Side-chain replacements in a nanobody against a Listeria grayi ABM domain-containing protein

Target sequence: MDAVFGLLTNFHTKPEDQEKLAEILLRAAEALEDYQTCLQYQVILNANDREVVSVLEVWTDKGHHEASLENPATVEAINEARSLILSVERQKEFDFIGGKGI

Starting nanobody (VHH) sequence: QVQLVESGGGSVQAGGSLRLSCAASGNLSRNSVLGWFRQGPGKEREGVASIYRSDDDTYYTDSVKGRFTISQDNAKNTIYLQMNSLKPEDTAMYFCAGERYGYVPLTDPANVDYWGRGTQVTVSS

Backbone model:
Amino acid sequence: MDAVFGLLTNFHTKPEDQEKLAEILLRAAEALEDYQTCLQYQVILNANDREVVSVLEVWTDKGHHEASLENPATVEAINEARSLILSVERQKEFDFIGGKGI
Amino acid sequence: QVQLVESGGGSVQAGGSLRLSCAASGNLSRNSVLGWFRQGPGKEREGVASIYRSDDDTYYTDSVKGRFTISQDNAKNTIYLQMNSLKPEDTAMYFCAGERYGYVPLTDPANVDYWGRGTQVTVSS
Repeated sequence: MDAVFGLLTNFHTKPEDQEKLAEILLRAAEALEDYQTCLQYQVILNANDREVVSVLEVWTDKGHHEASLENPATVEAINEARSLILSVERQKEFDFIGGKGI
Repeated sequence: QVQLVESGGGSVQAGGSLRLSCAASGNLSRNSVLGWFRQGPGKEREGVASIYRSDDDTYYTDSVKGRFTISQDNAKNTIYLQMNSLKPEDTAMYFCAGERYGYVPLTDPANVDYWGRGTQVTVSS
């Protein structure tokens, strides 16, 4: 059984920017469509907190995730998002060892 | 994987100038933010200046605006901090720092992925 690499990132925004940031991140997710090593890239809104957008990423390994940061579409999405992000709370990295949907 | 090596620290009289350098080695992403933190005696480590590798955008903490200039030479994977009009309160250990995602400037040490060993800057009156 091969563990896979996971990462959870919480972005803090102004309430009026939550939806706009989510749209940018969804475009970043679309840019990963051809990356077979990206198993999941999920953009998450907190129904009770309009100041947070979260991203859960699952990759076959940490190295492929790191290599993806060179993707021009990823670079562009991050540059566009910068003006909306007040702070970032990065969660610890995860080993996903099984479950439904992976 | 990424290593950061500072140079250029030293002692200078108030009003003087110093130029710090930080050379990065290893696989530095295009989104990386590189920059400087400093820690004075009895104080917490604070962000000073940072520069985005992708587009040269910069950030400065208020106490150094107009006096310090951050720049980069991506061909050499090196950043520089030109420190002018130095004051005794600028005395600190200066640390090169890097963060690989580029979401925010380097202000929170918890978001730093790579640290240098530090170089001492001492400003006497």

Residues are numbered sequentially along each chain, without an antibody numbering scheme. The nanobody's three CDR loops meet a helical stretch of the target, including Glu66, Leu69, Asn79 and Arg82, and a neighbouring nonpolar patch formed by Phe11, Ile78, Ile85 and Val88. Every structure and binding effect here is computed, and none is measured.

Each step alters the running best, initially the starting nanobody. All replacements are in the binder.

1. Q: In CDR3, Tyr101 rests against target His65 and Leu69, Tyr103 covers the nonpolar patch, and Asp113 has no steady contact. Does Tyr101Val/Tyr103Ala/Asp113Phe make a better predicted binder? A: No, a far worse one, with no reliable pose. Losing two interface rings is a plausible cause, though the three effects cannot be separated.

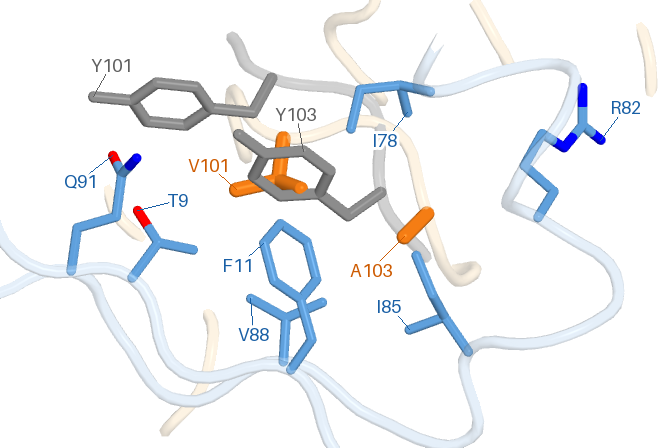
Tyr101Val/Tyr103Ala near target Phe11, Ile78 and Val88, with old side chains gray, new ones orange and target residues blue. Each close-up shows one of several predicted models, with close polar atoms joined by dashes; the text follows the consensus of the predictions, so the two can differ.

2. Q: Tyr52 in CDR2 leans on target Arg82, while in CDR3 Glu99 makes no lasting contact and Tyr103 occupies the patch. Is it correct that Tyr52Phe/Glu99Ala/Tyr103Trp is predicted to outperform the running best? A: Incorrect; it underperforms. Phe52 keeps the target Arg82 contact, and Trp103 reaches target Leu25 but leaves Val88. Binder Arg30 and Arg100 lose some packing while two hydrogen bonds form elsewhere, so no single cause stands out.

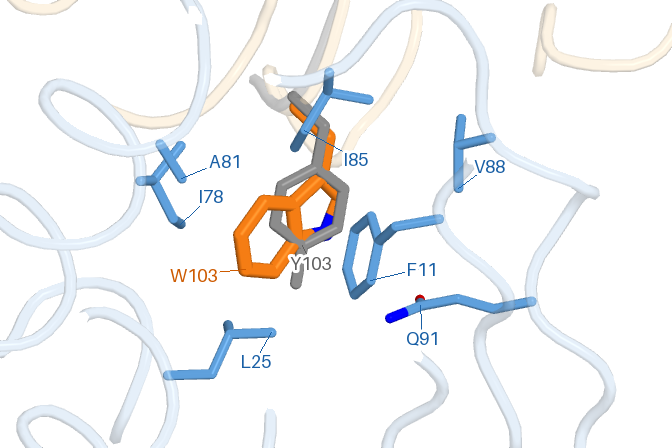
Tyr103Trp beside target Phe11, Leu25, Ile78 and Ile85.

3. Q: Asn31 in CDR1 contacts target Val75 and Ile78, Gly102 in CDR3 grazes target Ile78 and Arg82, and Tyr103 lies on the patch. With Asn31Tyr/Gly102Met/Tyr103Val, do we lose predicted affinity? A: Yes, it falls sharply, and the binder cannot be placed with confidence. Crowding at 31 or 102 and lost coverage at 103 could each contribute.

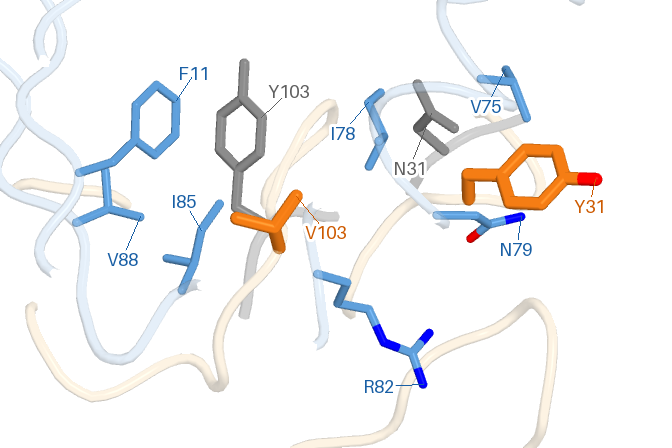
Asn31Tyr/Tyr103Val near target Phe11, Val75, Ile78 and Val88.

4. Q: Tyr103 touches target Phe11, Ile78, Ile85 and Val88. Does Tyr103Leu alone reduce predicted binding? A: Yes, greatly. Leucine trades target Ile78 for Arg82 and keeps the other contacts. Being nonpolar seems insufficient here: a broad, flat ring probably fills the patch better than a branched chain.

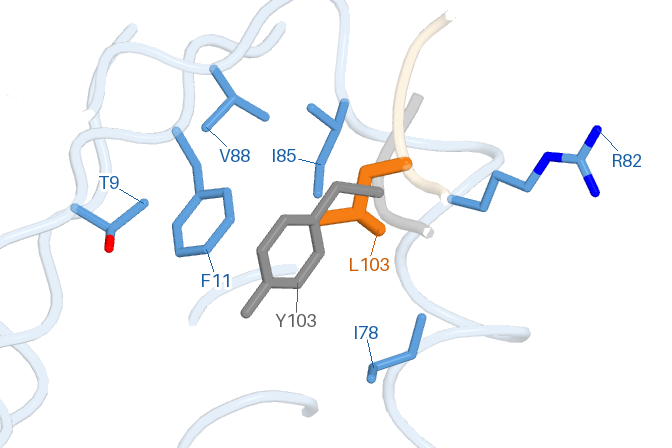
Tyr103Leu among target Phe11, Ile78, Arg82, Ile85 and Val88.

5. Q: Gly102 only brushes target Ile78 and Arg82. Does Gly102Leu improve the binder in the model? A: No, it is far worse and has no dependable pose. The loop may have no room for a large side chain, or may need a backbone conformation that glycine adopts easily.

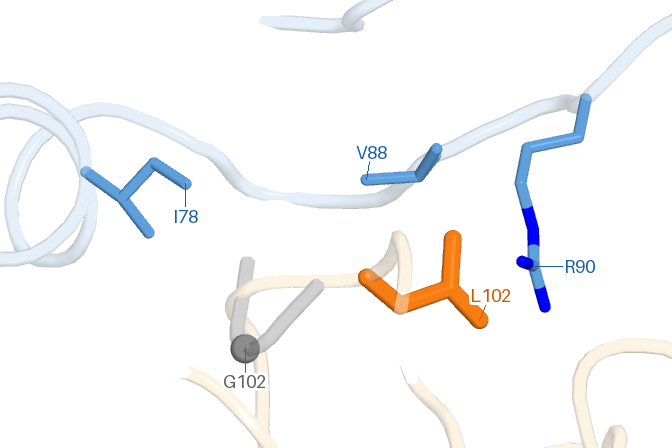
Gly102Leu, laid onto the earlier design's pose, near target Ile78, Val88 and Arg90.

6. Q: Tyr103 presents a hydroxyl-bearing ring to the patch. Is it correct to expect Tyr103Phe to outperform the running best? A: Incorrect; predicted performance is on par. Phenylalanine touches the same target residues, with a few contacts shifting elsewhere, which suggests that the ring matters and the hydroxyl is dispensable. The running best keeps tyrosine.

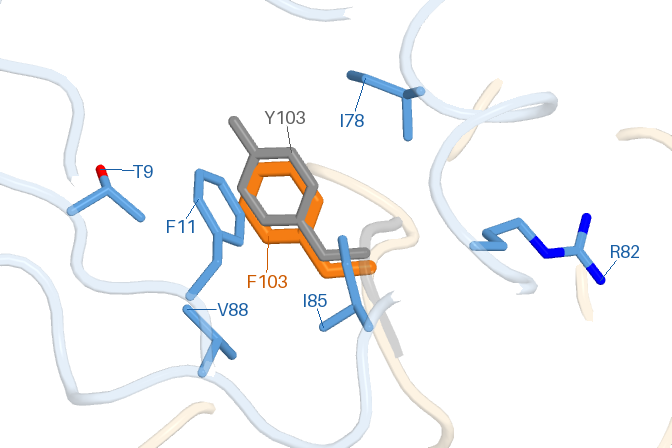
Tyr103Phe against target Phe11, Ile78, Ile85 and Val88.

7. Q: Ser29 in CDR1 touches target Leu69, Tyr52 meets target Arg82, and Gly102 skims target Ile78 and Arg82. If we make Ser29Gly/Tyr52Leu/Gly102His, is computed affinity lost? A: Yes, heavily, and no trustworthy pose emerges. This fits the inference that 102 resists bulk, although the other replacements may share the blame.

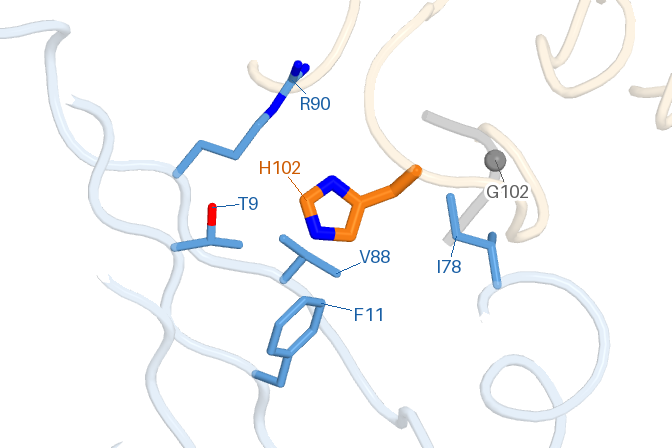
Gly102His, overlaid on the earlier design's pose, near target Phe11, Ile78 and Val88.

8. Q: In CDR2, Tyr52 lies against target Arg82 and Ser54 hydrogen-bonds to target Asn79, while Asn111 in CDR3 lightly touches target Val88 and Arg90. Does Tyr52Glu/Ser54Tyr/Asn111Glu weaken modelled binding? A: Yes, severely. The pose becomes uncertain, so contacts cannot explain the result. Adding acids near target arginines is evidently no guarantee of a gain.

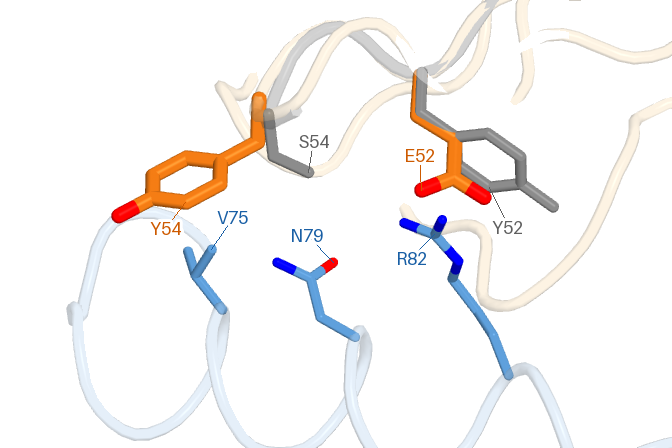
Tyr52Glu/Ser54Tyr, laid onto the earlier design's pose, beside target Val75, Asn79 and Arg82.

9. Q: Asn31 sits against target Val75 and Ile78. Does Asn31Ser make a better predicted binder? A: Yes, and it becomes the running best. Serine only grazes target Leu69, Val75 and Ile78. The backbone of binder Gly102 gains a hydrogen bond to target Arg82, while binder Asp57 and Arg100 each lose a salt bridge and Tyr103 leaves target Val88. Removing a polar amide from a nonpolar surface may let the loops settle better.

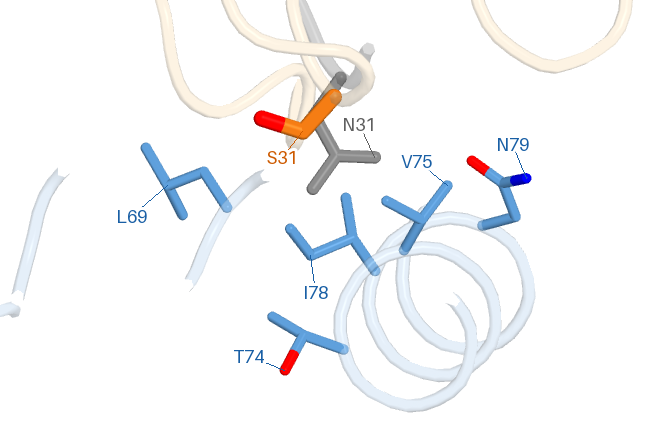
Asn31Ser near target Leu69, Val75 and Ile78.

10. Q: Tyr52 contacts target Arg82, Tyr103 now touches target Phe11, Ile78 and Ile85, and the backbone of Ala110 in CDR3 hydrogen-bonds to target Arg90. Is it correct that Tyr52Phe/Tyr103Trp/Ala110Ile outperforms the running best in the model? A: Correct, and all three are carried forward. Phe52 and Ile110 preserve the old contacts, while Trp103 adds target Leu25, Ala81 and Val88. The larger ring plausibly fills the patch more fully. Yet Phe52 and Trp103 also appear in the weaker variant of step 2, so Ser31, Ile110 or the retained Glu99 may matter.

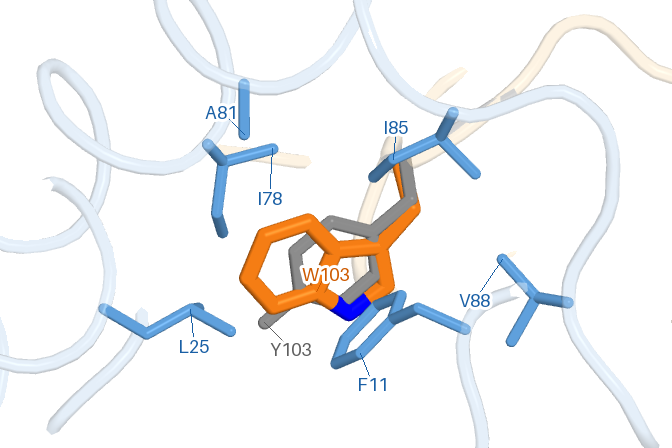
Tyr103Trp among target Phe11, Leu25, Ile78, Ala81, Ile85 and Val88.

11. Q: Phe52 rests on target Arg82, and Asn111 now hydrogen-bonds to the backbone of target Val88. With Phe52Val/Asn111Leu, do we lose predicted affinity? A: No, we gain it, and this becomes the running best. Val52 still meets target Arg82, and Leu111 lies against target Val88 and Arg90, though Trp103 leaves that valine. Binder Asp55 gains a hydrogen bond to target Asn79, and binder Asp57 recovers its salt bridge to target Arg82. Valine may make room for these acids, and leucine may suit the strand's nonpolar surface, but neither is tested alone.

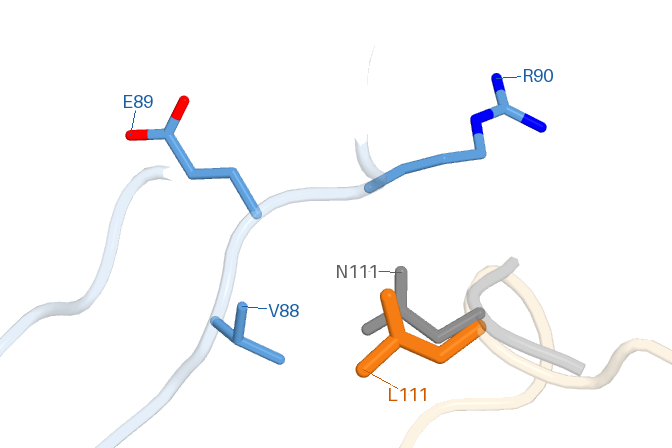
Asn111Leu beside target Val88, Glu89 and Arg90.

12. Q: Arg100 in CDR3 forms a salt bridge with target Glu66 and contacts target Leu69, but lies near the like charge of target Lys62. Does Arg100Asp reduce computed binding? A: Yes, by a wide margin. Aspartate scarcely reaches target Leu69, the salt bridge is gone, and binder Arg30 and Asp55 lose contacts too. Arginine's reach and pairing with the glutamate apparently outweigh any repulsion from the lysine.

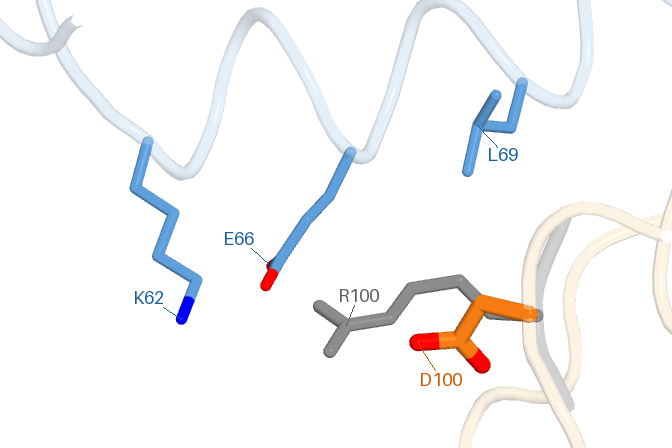
Arg100Asp near target Lys62, Glu66 and Leu69.

13. Q: Ser29 touches target Leu69, while Tyr101 now hydrogen-bonds to target His65 and Gln91 and rests against Leu69 and Gln91. Does Ser29Gly/Tyr101Val give a better predicted binder? A: No, a worse one. Gly29 merely grazes target Glu70. Val101 contacts target Leu69 and Ile78 but forms neither hydrogen bond, and binder Arg100 loses its salt bridge. These polar losses are a likely cost, though the glycine may also contribute.

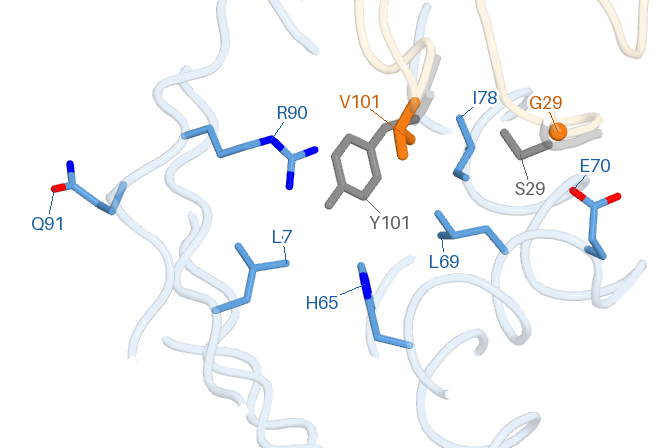
Ser29Gly/Tyr101Val near target His65, Leu69, Glu70 and Gln91.

14. Q: Asp57 in CDR2 pairs with target Arg82, Arg100 pairs with target Glu66, and Tyr101 links target His65 and Gln91. Is it correct that Asp57Glu/Arg100Tyr/Tyr101His is predicted to beat the running best? A: Incorrect; it falls far behind. Glu57 keeps its salt bridge. Tyr100 touches target Glu66 and Leu69 and bonds to the glutamate's backbone, but offers no charge. His101 still bonds to target His65 but misses Gln91. The two CDR3 replacements therefore seem the likelier causes.

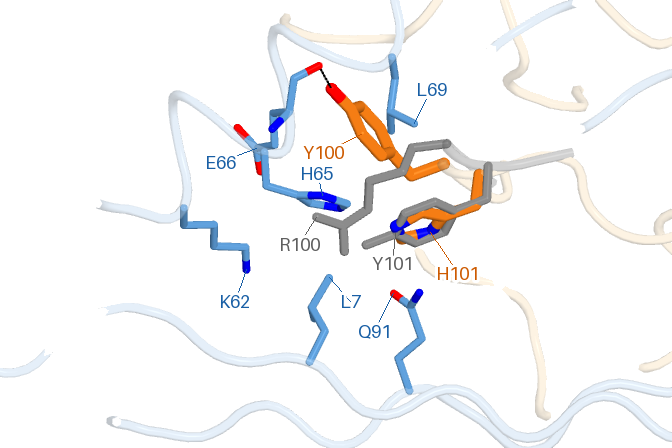
Arg100Tyr/Tyr101His beside target His65, Glu66, Leu69 and Gln91.

15. Q: Ser54 and Asp55 in CDR2 hydrogen-bond to target Asn79, Asp55 also pairs with target Arg82, and Leu111 lies on target Val88 and Arg90. If we make Ser54His/Asp55Thr/Leu111Phe, does predicted affinity drop? A: Yes, steeply. His54 meets target Val75 instead, Thr55 hardly touches target Asn79, and Phe111 moves to target Ser87. Binder Asp57 also loses its salt bridge. The collapse of CDR2's polar network probably explains much of the loss.

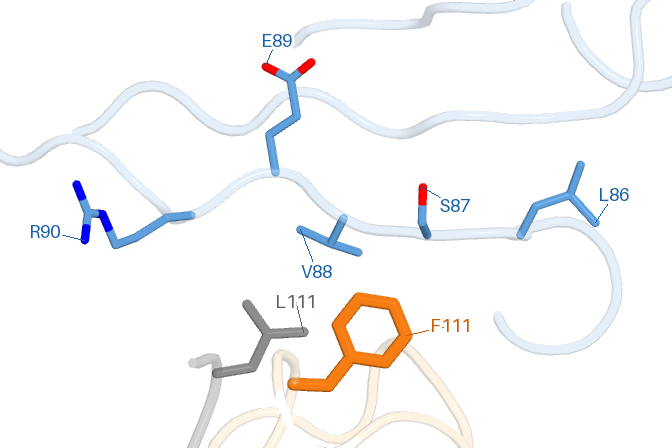
Leu111Phe near target Ser87, Val88 and Arg90.

16. Q: Arg30 in CDR1 contacts target Glu70 and Val75, bonding to the glutamate through its own backbone. Asp55 engages target Asn79 and Arg82, and Arg100 pairs with target Glu66. Does Arg30Ile/Asp55Arg/Arg100Asp reduce modelled binding? A: Yes, greatly, and no credible pose remains. Both charge reversals would set like charges face to face, and Arg100Asp is already costly alone.

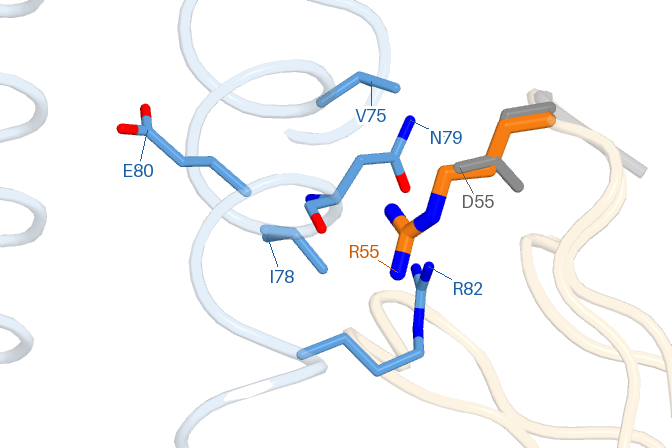
Asp55Arg, overlaid on the earlier design's pose, near target Asn79, Glu80 and Arg82.

The best design overall comes from step 11 and carries Asn31Ser/Tyr52Val/Tyr103Trp/Ala110Ile/Asn111Leu. It is predicted to bind far better than the start, with a confidently modelled interface.

Final nanobody sequence: QVQLVESGGGSVQAGGSLRLSCAASGNLSRSSVLGWFRQGPGKEREGVASIVRSDDDTYYTDSVKGRFTISQDNAKNTIYLQMNSLKPEDTAMYFCAGERYGWVPLTDPILVDYWGRGTQVTVSS

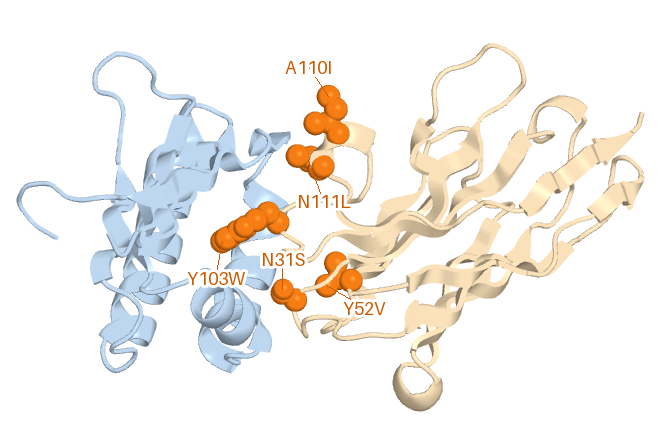
The whole final complex, with the target pale blue, the binder pale orange and side chains that differ from the start as orange spheres.

For this target, the predictions favor an aromatic ring at binder position 103, over target Phe11, Ile78 and Ile85, with glycine beside it at 102. Tyrosine and phenylalanine perform alike there, and the best design uses tryptophan. Along the target's helical stretch, they favor binder Arg100 opposite target Glu66, binder Tyr101 reaching target His65 and Gln91, and a small serine at 31. Binder Ser54, Asp55 and Asp57 supply hydrogen bonds and negative charge to target Asn79 and Arg82. Nonpolar Val52, Ile110 and Leu111 also suit the model, though each is supported only in combination. The predictions argue against bulk at 102, losing the ring at 103, removing the positive charge at 100, and disrupting the polar contacts of 54, 55 and 101.